A tyrosine, with a valine and an alanine nearby in sequence, marks the largely helical site examined here on a RiboL-PSP-HEPN domain-containing protein from Mycobacteriales. The binder is an 81-residue miniprotein. All structures and binding outcomes described here are computational predictions, not measurements.

Target sequence: MTGPVRSLYEDYRGLVEDLKDRSPSGLAALNRTYHKVILVAAASSLENQVKRVIESMFREHGRDELSFFVADRVMSRGYHQLFDWNNEKAKILFSSFGPGCAKLFEQTLKNDNEFNKEHFAFMRLGKLRNMLVHRDYATYALDETPDELYELYRLAVLFPGRFEGIIFTSTPDTK

Starting binder sequence: MDVVELLDLFRAVLQRLVDAKYRGNSLDFRLSDFLGDDDDDGEDFDFDFGGGDDDEEFVESIVDIRRGFVKPIRKVLKEQS

Computed backbone of the complex, before any changes:
């Protein structure tokens, strides 16, 4: 299924093919810009996905009124506070749901290699986006290529789908 | 307009879009990293569950701007070949 980030990336690949061997200066100009395009699109798409997933969890495991409160007071103004972007750790999100959730998160991070990759990719993109936004966008030297950023996005997009299983559907025995 | 000029214009337009999102929002973003942003100022509560929020519109704006440049770039390349 085609999403907007995938569409932007597929167009990047098409432009690379169109420009290679025909316009090296055009390819260079493309590559000066497109990595930032992919990054901001990916980070904004992930933010929207996390908002929808969390609001849906409160609706599905509670009531519409809880989802409304979370959307208004938590997600609309506090999304970025849910994560430790500097240390690239999502633990504080799960700790907000209690120590059992935090412990299950750590266990899943150790025991599930795919979860580990998804978590890293998600946190990396969010950190990169915060660095870009907090510095001068025009002059910030983003080292990652569009290919590398899209590869991170493909993994990161799977991370929000893990939330419900950690937060609501199982509470492990506290160990 | 040649390919390099088109791509530099694309970069400039995207820079303005990002600055509008995050500079208007970057003052709000500095405050709102921990307090929220100005698109949640009580404008109707976005509880419709089927729609996105301003992040979805932002991404769609990037897609729309990109479509505006891909076609002209390919046209210039076709004329050169």
């Amino acid at each position: 299924m085609t999403g907007p980030v995938r569409s932007l990336y597929e167009d990047y690949r098409g432009l690379v093919e169109d420009l290679k061997d025909r316009s090296p200066s055009g390819l260079a100009a493309l590559n000066r810009t497109y990595h930032k395009v992919i990054l901001v699109a990916a980070a904004s798409s992930l933010e929207n996905q996390v908002k929808r997933v969390i609001e849906s969890m409160f609706r599905e495991h509670g009531r519409d009124e809880l989802s409304f409160f979370v959307a208004d007071r938590v997600m609309s103004r506090g999304y970025h506070q849910l994560f430790d972007w500097n240390n690239e750790k999502a633990k504080i999100l799960f700790s907000s749901f209690g120590p059992g959730c935090a412990k299950l998160f750590e266990q899943t991070l150790k025991n599930d290699n795919e979860f580990n990759k998804e978590h890293f990719a998600f946190m990396r993109l969010g950190k990169l986006r915060n660095m870009l936004v907090h510095r001068d966008y025009a002059t910030y030297a983003l080292d990652e290529t569009p290919d590398e950023l899209y590869e991170l996005y493909r993994l990161a997009v799977l991370f929000p789908g893990r939330f419900e299983g950690i937060i609501f559907t199982s509470t492990p025995d506290t160990k | 307009m040649d390919v390099v000029e088109l791509l530099d214009l694309f970069r400039a337009v995207l820079q303005r879009l990002v600055d509008a999102k995050y500079r208007g929002n970057s003052l709000d973003f500095r405050l709102s990293d921990f307090l929220g942003d100005d698109d949640d100022d009580g404008e109707d509560f976005d509880f419709d569950f089927g729609g996105g929020d301003d992040d979805e519109e932002f991404v769609e704006s990037i897609v729309d701007i990109r479509r505006g440049f891909v076609k002209p770039i390919r046209k210039v390349l076709k004329e050169q070949s």

Each step alters the binder and is compared with the parent sequence, the best design so far. Residues belong to the binder unless marked as the target's.

Step 1 is V18→K/D37→Y/G51→L/S81→Q, one change in helix 1 and three in loops. The starting binder has no reliable placement on the target, so the old residues have no assignable partners. The calculation disfavors the set. The variant also lacks a reliable placement, leaving no contacts to explain the result.

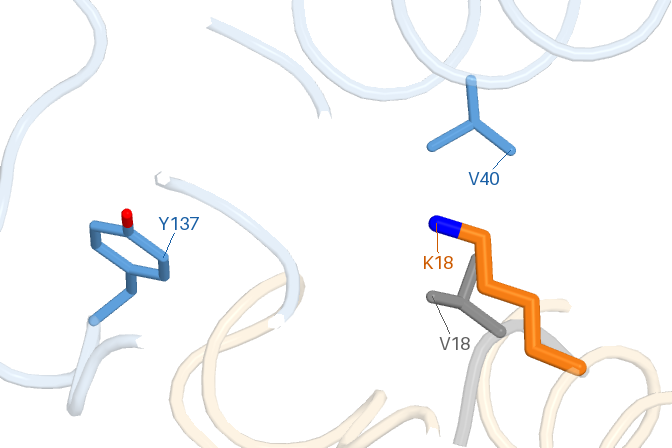
V18→K with target V40 and Y137; in close-ups the old side chain is gray, the new one orange and target residues blue. These views use one predicted model apiece and draw its polar contacts as dashes; only those that persist from model to model count as bonds in the text.

Step 2, F29→Y/D33→E/F47→Y/F49→Y, affects both strands, helix 2 and a loop, again at residues without known partners. It is predicted to be harmless but brings no gain. The binding mode stays unresolved, and the starting sequence remains the parent.

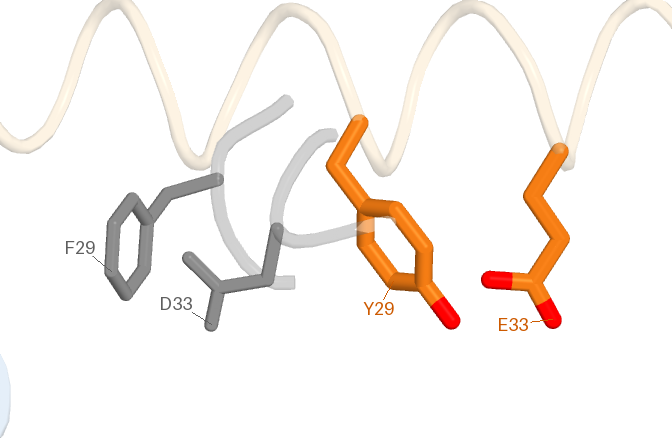
F29→Y/D33→E, with the old binder superposed on the new pose and no target residue near enough to draw.

Step 3, D55→N/D64→H, replaces two helix 3 aspartates whose partners are likewise undefined. The pair is favored by the calculation and carried forward. The binder now takes a defined position, with N55 against target S44 and hydrogen-bonded to target E47, while H64 makes no consistent contact. An amide can donate a hydrogen bond to a glutamate that would repel aspartate. This plausibly explains the gain, although the two changes are not separated.

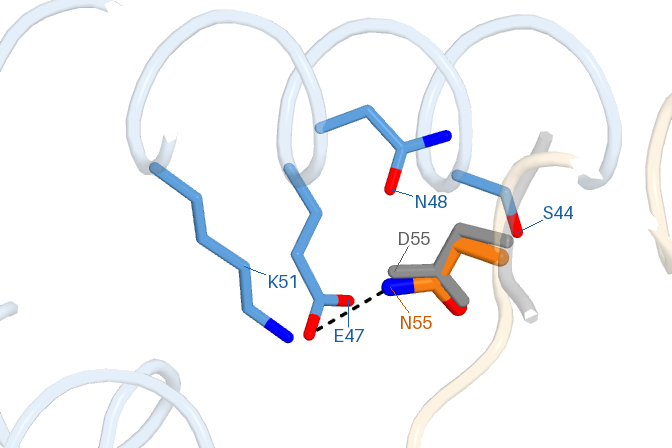
D55→N with target S44, E47, N48 and K51.

Step 4 is Y22→F/F58→L. In helix 1, Y22 hydrogen-bonds to target S44 and lies against target R129 and V133; in helix 3, F58 rests on target V40 and S44. The changes are predicted to be harmful, and the defined placement disappears. Losing a polar anchor at 22, losing aromatic bulk at 58, or both may be responsible.

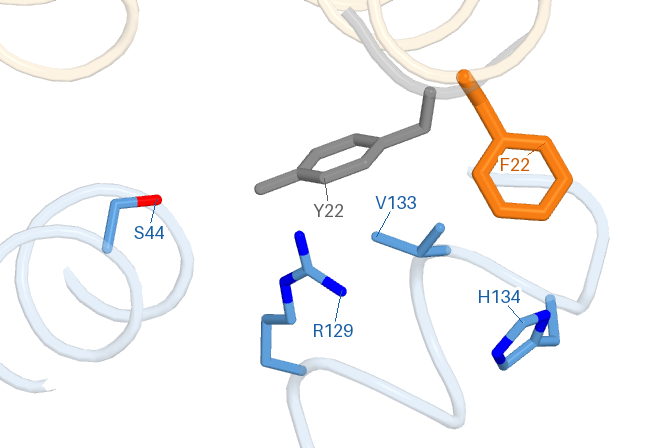
Y22→F with target S44, R129, V133 and H134.

Step 5 alters helix 1 with F10→H/R11→N/Q15→A/Y22→E. F10 contacts target T33, Y34 and V37, R11 meets target T33, Q15 lies on target Y137 and A138, and Y22 has the partners just described. The calculation favors this variant, which becomes the parent sequence. E22 forms a salt bridge with target R129 and still touches target V133. N11 stays on target T33 and adds a hydrogen bond to the backbone of target A138. A15 retains target Y137, whereas H10 only grazes target V37. Elsewhere, V4 gains target A29, I62 gains target V40, and L77 leaves target R22. The new polar pairings are likely contributors, but no single change can be credited.

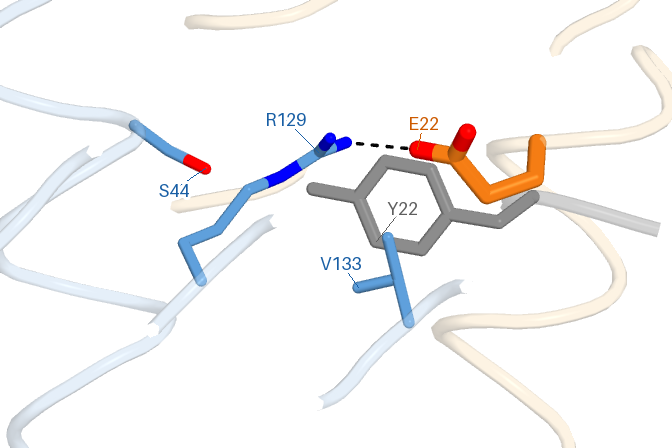
Y22→E with target S44, R129 and V133.

Step 6 is L14→P/V18→A in helix 1, where both old residues lean on target Y137 and V18 also meets target V133. The pair is predicted to be very harmful, and no dependable binding mode remains. Proline probably disrupts the helix, while alanine offers less nonpolar surface to the tyrosine and valine.

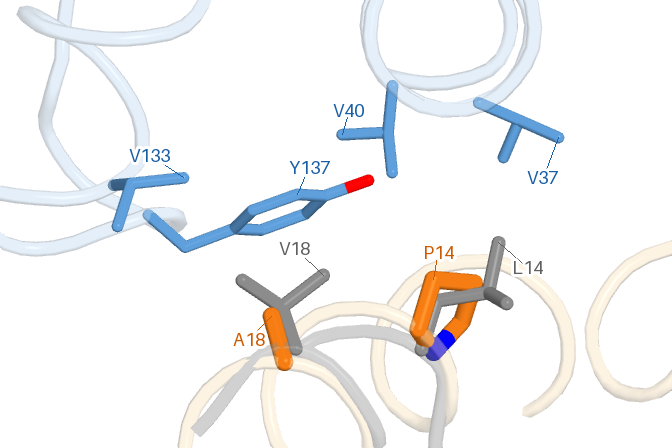
L14→P/V18→A with target V37, V40, V133 and Y137.

Step 7, A15→L/E22→T, replaces the alanine on target Y137 and the glutamate paired with target R129. It is strongly disfavored by the calculation. L15 reaches target Y137 and A138, but T22 loses the salt bridge and scarcely meets target V133. L14 also leaves target Y137, and V4 and I62 lose their recent gains, although H10, N11 and V59 pick up contacts. The missing charge pair may be the cause, or the larger leucine may displace the helix.

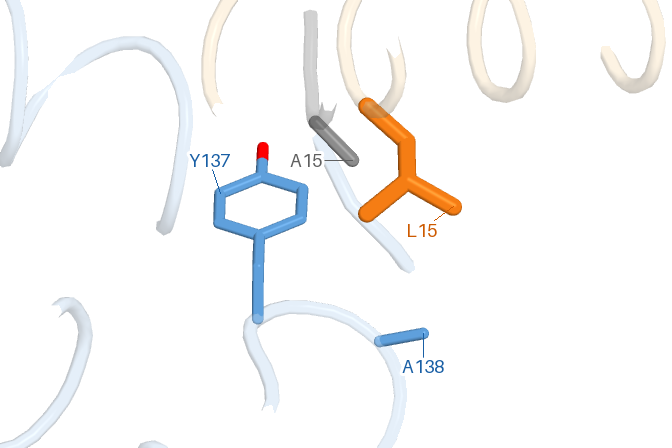
A15→L with target Y137 and A138.

Step 8, R67→K, changes a helix 3 residue with no persistent target partner in this parent sequence. The calculation is indifferent, and the change is not kept. K67 also lacks a partner, as expected of a conservative swap outside the contact surface.

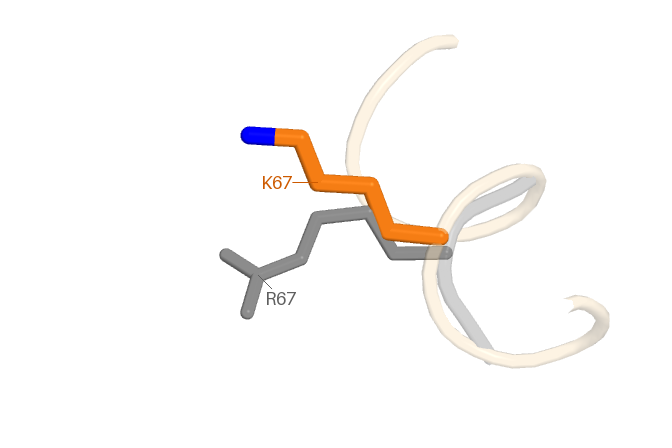
R67→K, with no target residue near enough to draw.

Step 9 is E22→R/E56→L/I62→Q/R66→Q. E22 pairs with target R129, and E56 brushes target N48 and R52. Further along helix 3, I62 sits against target L8, V40 and A41, while R66 touches target L8, hydrogen-bonds to target S7 and forms a salt bridge with target D11. The set is predicted to be very harmful. R22 keeps only target V133, and neighboring K21 now lies near the like-charged target R129. L56 remains marginal. Q62 gives up target V40 but hydrogen-bonds to the backbone of target V37 and A41, and Q66 touches target L8, D11 and Y34 without the old polar bonds. Charge reversal near target R129 and a polar group in a nonpolar patch are both plausible causes.

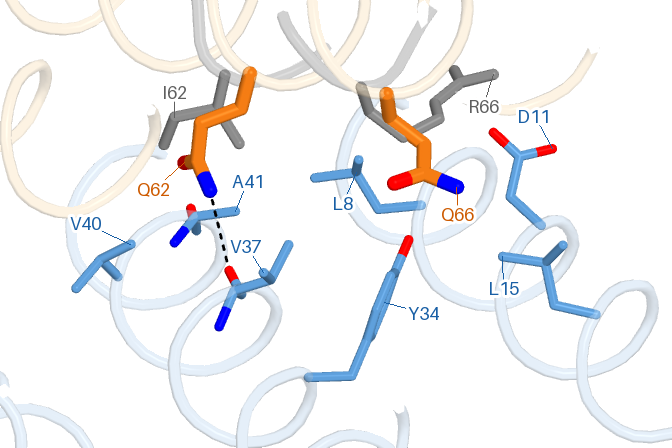
I62→Q/R66→Q with target L8, D11, L15, Y34, V37, V40 and A41.

Step 10 makes R66→T alone, replacing the arginine that engages target S7, L8 and D11. The change is predicted to be helpful and enters the parent sequence. T66 sits against target L8 and Y34, and R67 now supplies the bonds to target S7 and D11. A15 gains target A138 and V59 gains target A41, while N55 keeps its hydrogen bond to target E47 with less close packing. The compact threonine probably fits this spot better and leaves the polar partners to its neighbor.

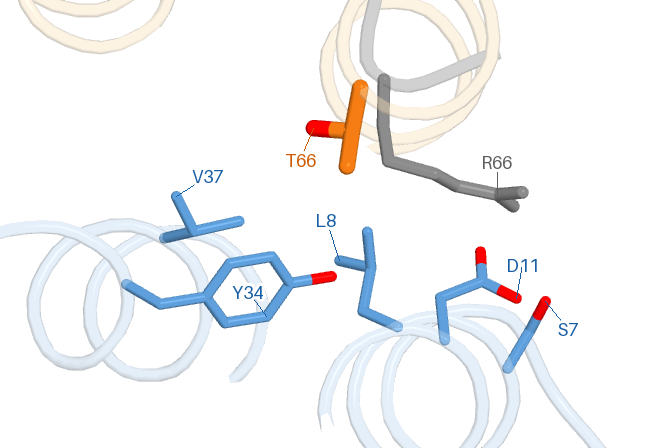
R66→T with target S7, L8, D11, Y34 and V37.

Step 11 is E5→D, at a helix 1 position with no regular target contact. It is predicted to be harmless and is not adopted. D5 also stays clear of the target and preserves the charge; V59 slips off target A41 without evident cost.

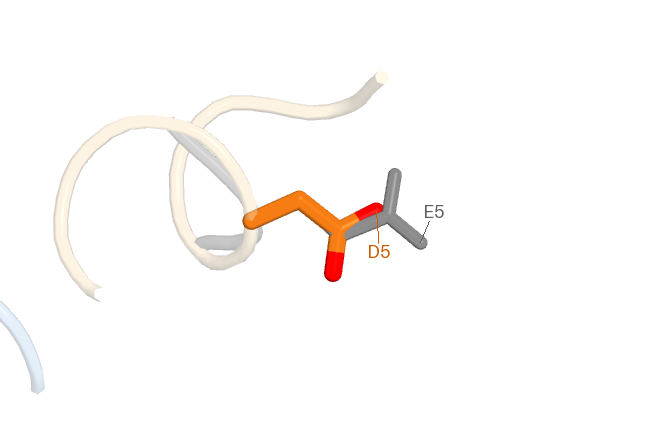
E5→D, with no target residue near enough to draw.

Step 12 is D8→E/E56→L/V59→F/I73→L. D8 and E56 form salt bridges with target R32 and R52, respectively, V59 rests on target P4, A41 and S44, and I73 grazes target L15 and L19. The calculation finds little difference, so the parent sequence stands. Both salt bridges disappear, as does the N55 hydrogen bond to target E47, and L73 remains peripheral. However, L56 meets target M1, and F59 extends to target M1, V5 and S45. Broader packing may offset the lost polar bonds.

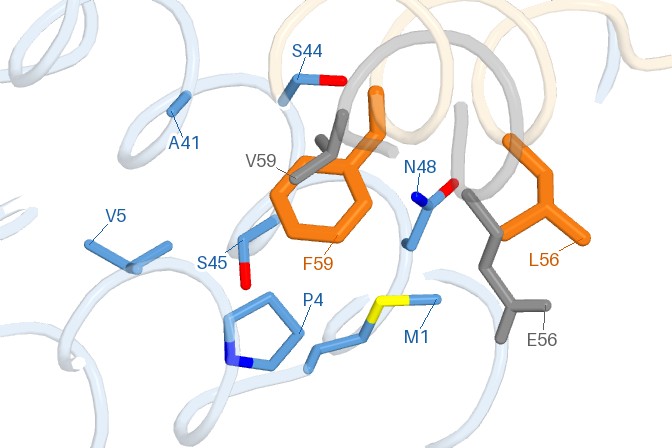
V59→F/E56→L with target M1, P4, V5, A41, S44, S45 and N48.

Step 13, G52→D/R67→K, changes a loop glycine without a stable partner and the arginine now bonded to target S7 and D11. The pair is predicted to be neutral and is left behind. K67 preserves both bonds, suggesting that either basic residue serves. D52 approaches the like-charged target D72, and N55 trades its hydrogen bond to target E47 for one to the backbone of target S44.

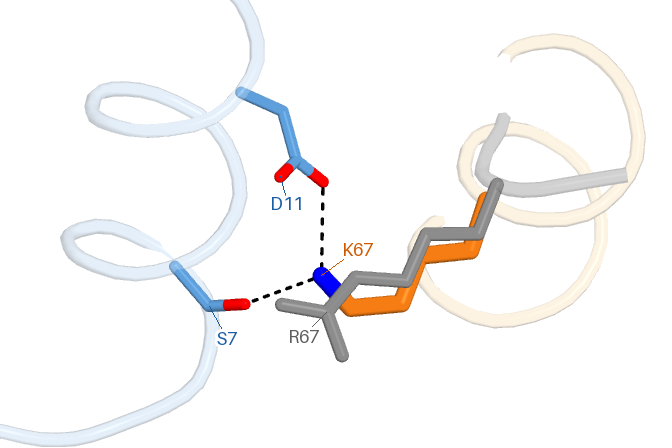
R67→K with target S7 and D11.

Step 14 is D53→A/E79→V. D53, in a loop, forms a salt bridge with target K51 and touches target S76, whereas E79 in helix 3 has no lasting contact. The variant is neither favored nor disfavored by the calculation and is not retained. Neither new residue engages the target, and N55 again switches to the target S44 backbone. The loop salt bridge appears dispensable, perhaps because it is exposed to solvent.

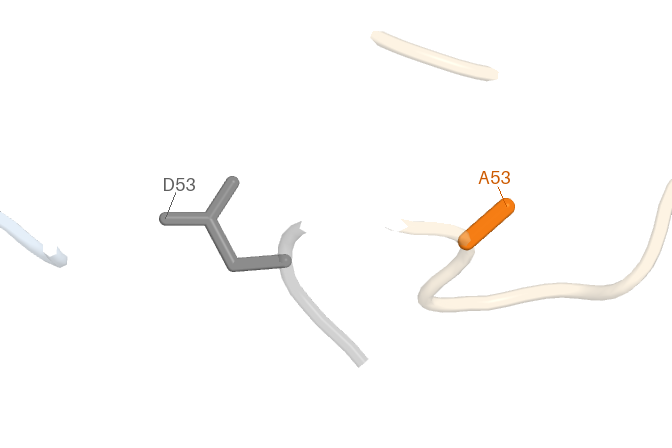
D53→A, with the old binder superposed on the new pose and no target residue near enough to draw.

Step 15 is N11→L/L14→F/V18→M/L77→W. N11 touches target T33 and bonds to the target A138 backbone, L14 and V18 lie on target Y137, V18 also meets target V133, and L77 in helix 3 rests on target D18 and L19. The set is predicted to be harmless, without improving on the parent sequence. L11 keeps target T33 but loses the hydrogen bond. F14 shifts to target K36, V37 and V40, and M18 spans target V40 and Y137. W77 adds target R22 and S23 and a hydrogen bond to the target D18 backbone. The added bulk seems to exchange contacts without net benefit.

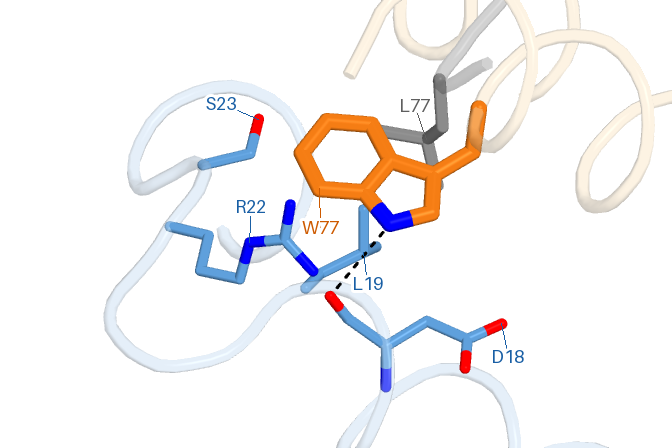
L77→W with target D18, L19, R22 and S23.

The best design is that of step 10, carrying F10→H/R11→N/Q15→A/Y22→E/D55→N/D64→H/R66→T. The calculation favors it far above the start and models its interface with confidence.

Final binder sequence: MDVVELLDLHNAVLARLVDAKERGNSLDFRLSDFLGDDDDDGEDFDFDFGGGDDNEEFVESIVHITRGFVKPIRKVLKEQS

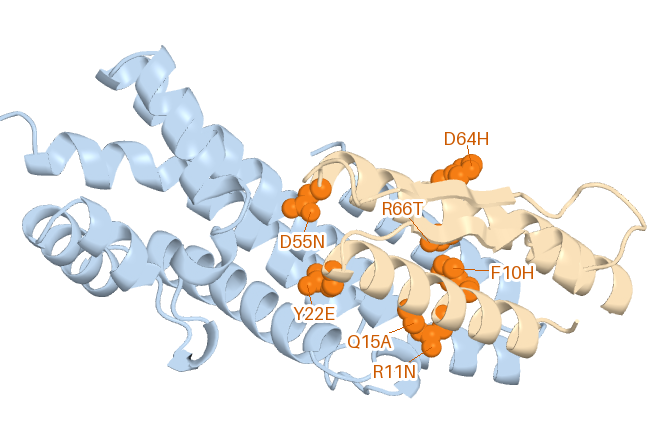
The final complex, with the target pale blue, the binder pale orange and side chains that differ from the start as orange spheres.

Overall, the predictions favor a binder that grips this target with helices 1 and 3. In helix 1, they favor nonpolar residues at 14 and 18, with alanine at 15, around target Y137, and an acid at 22 facing target R129. V4 and L7 extend the packing to target A29. In helix 3, they favor a neutral amide at 55 near target S44 and E47, nonpolar side chains at 58, 59 and 62 along target V40, A41 and S44, and compact threonine at 66 against target L8 and Y34. Arginine or lysine at 67 suits target D11. The salt bridges from 8, 53 and 56 look less essential, and extra bulk at 59 or 77 brings no predicted gain in the combinations tried.

The features to avoid appear only in combined changes, so their individual costs are uncertain: proline at 14 with a smaller residue at 18, leucine at 15 with threonine at 22, phenylalanine at 22 with leucine at 58, a positive charge facing target R129, and a polar side chain at 62.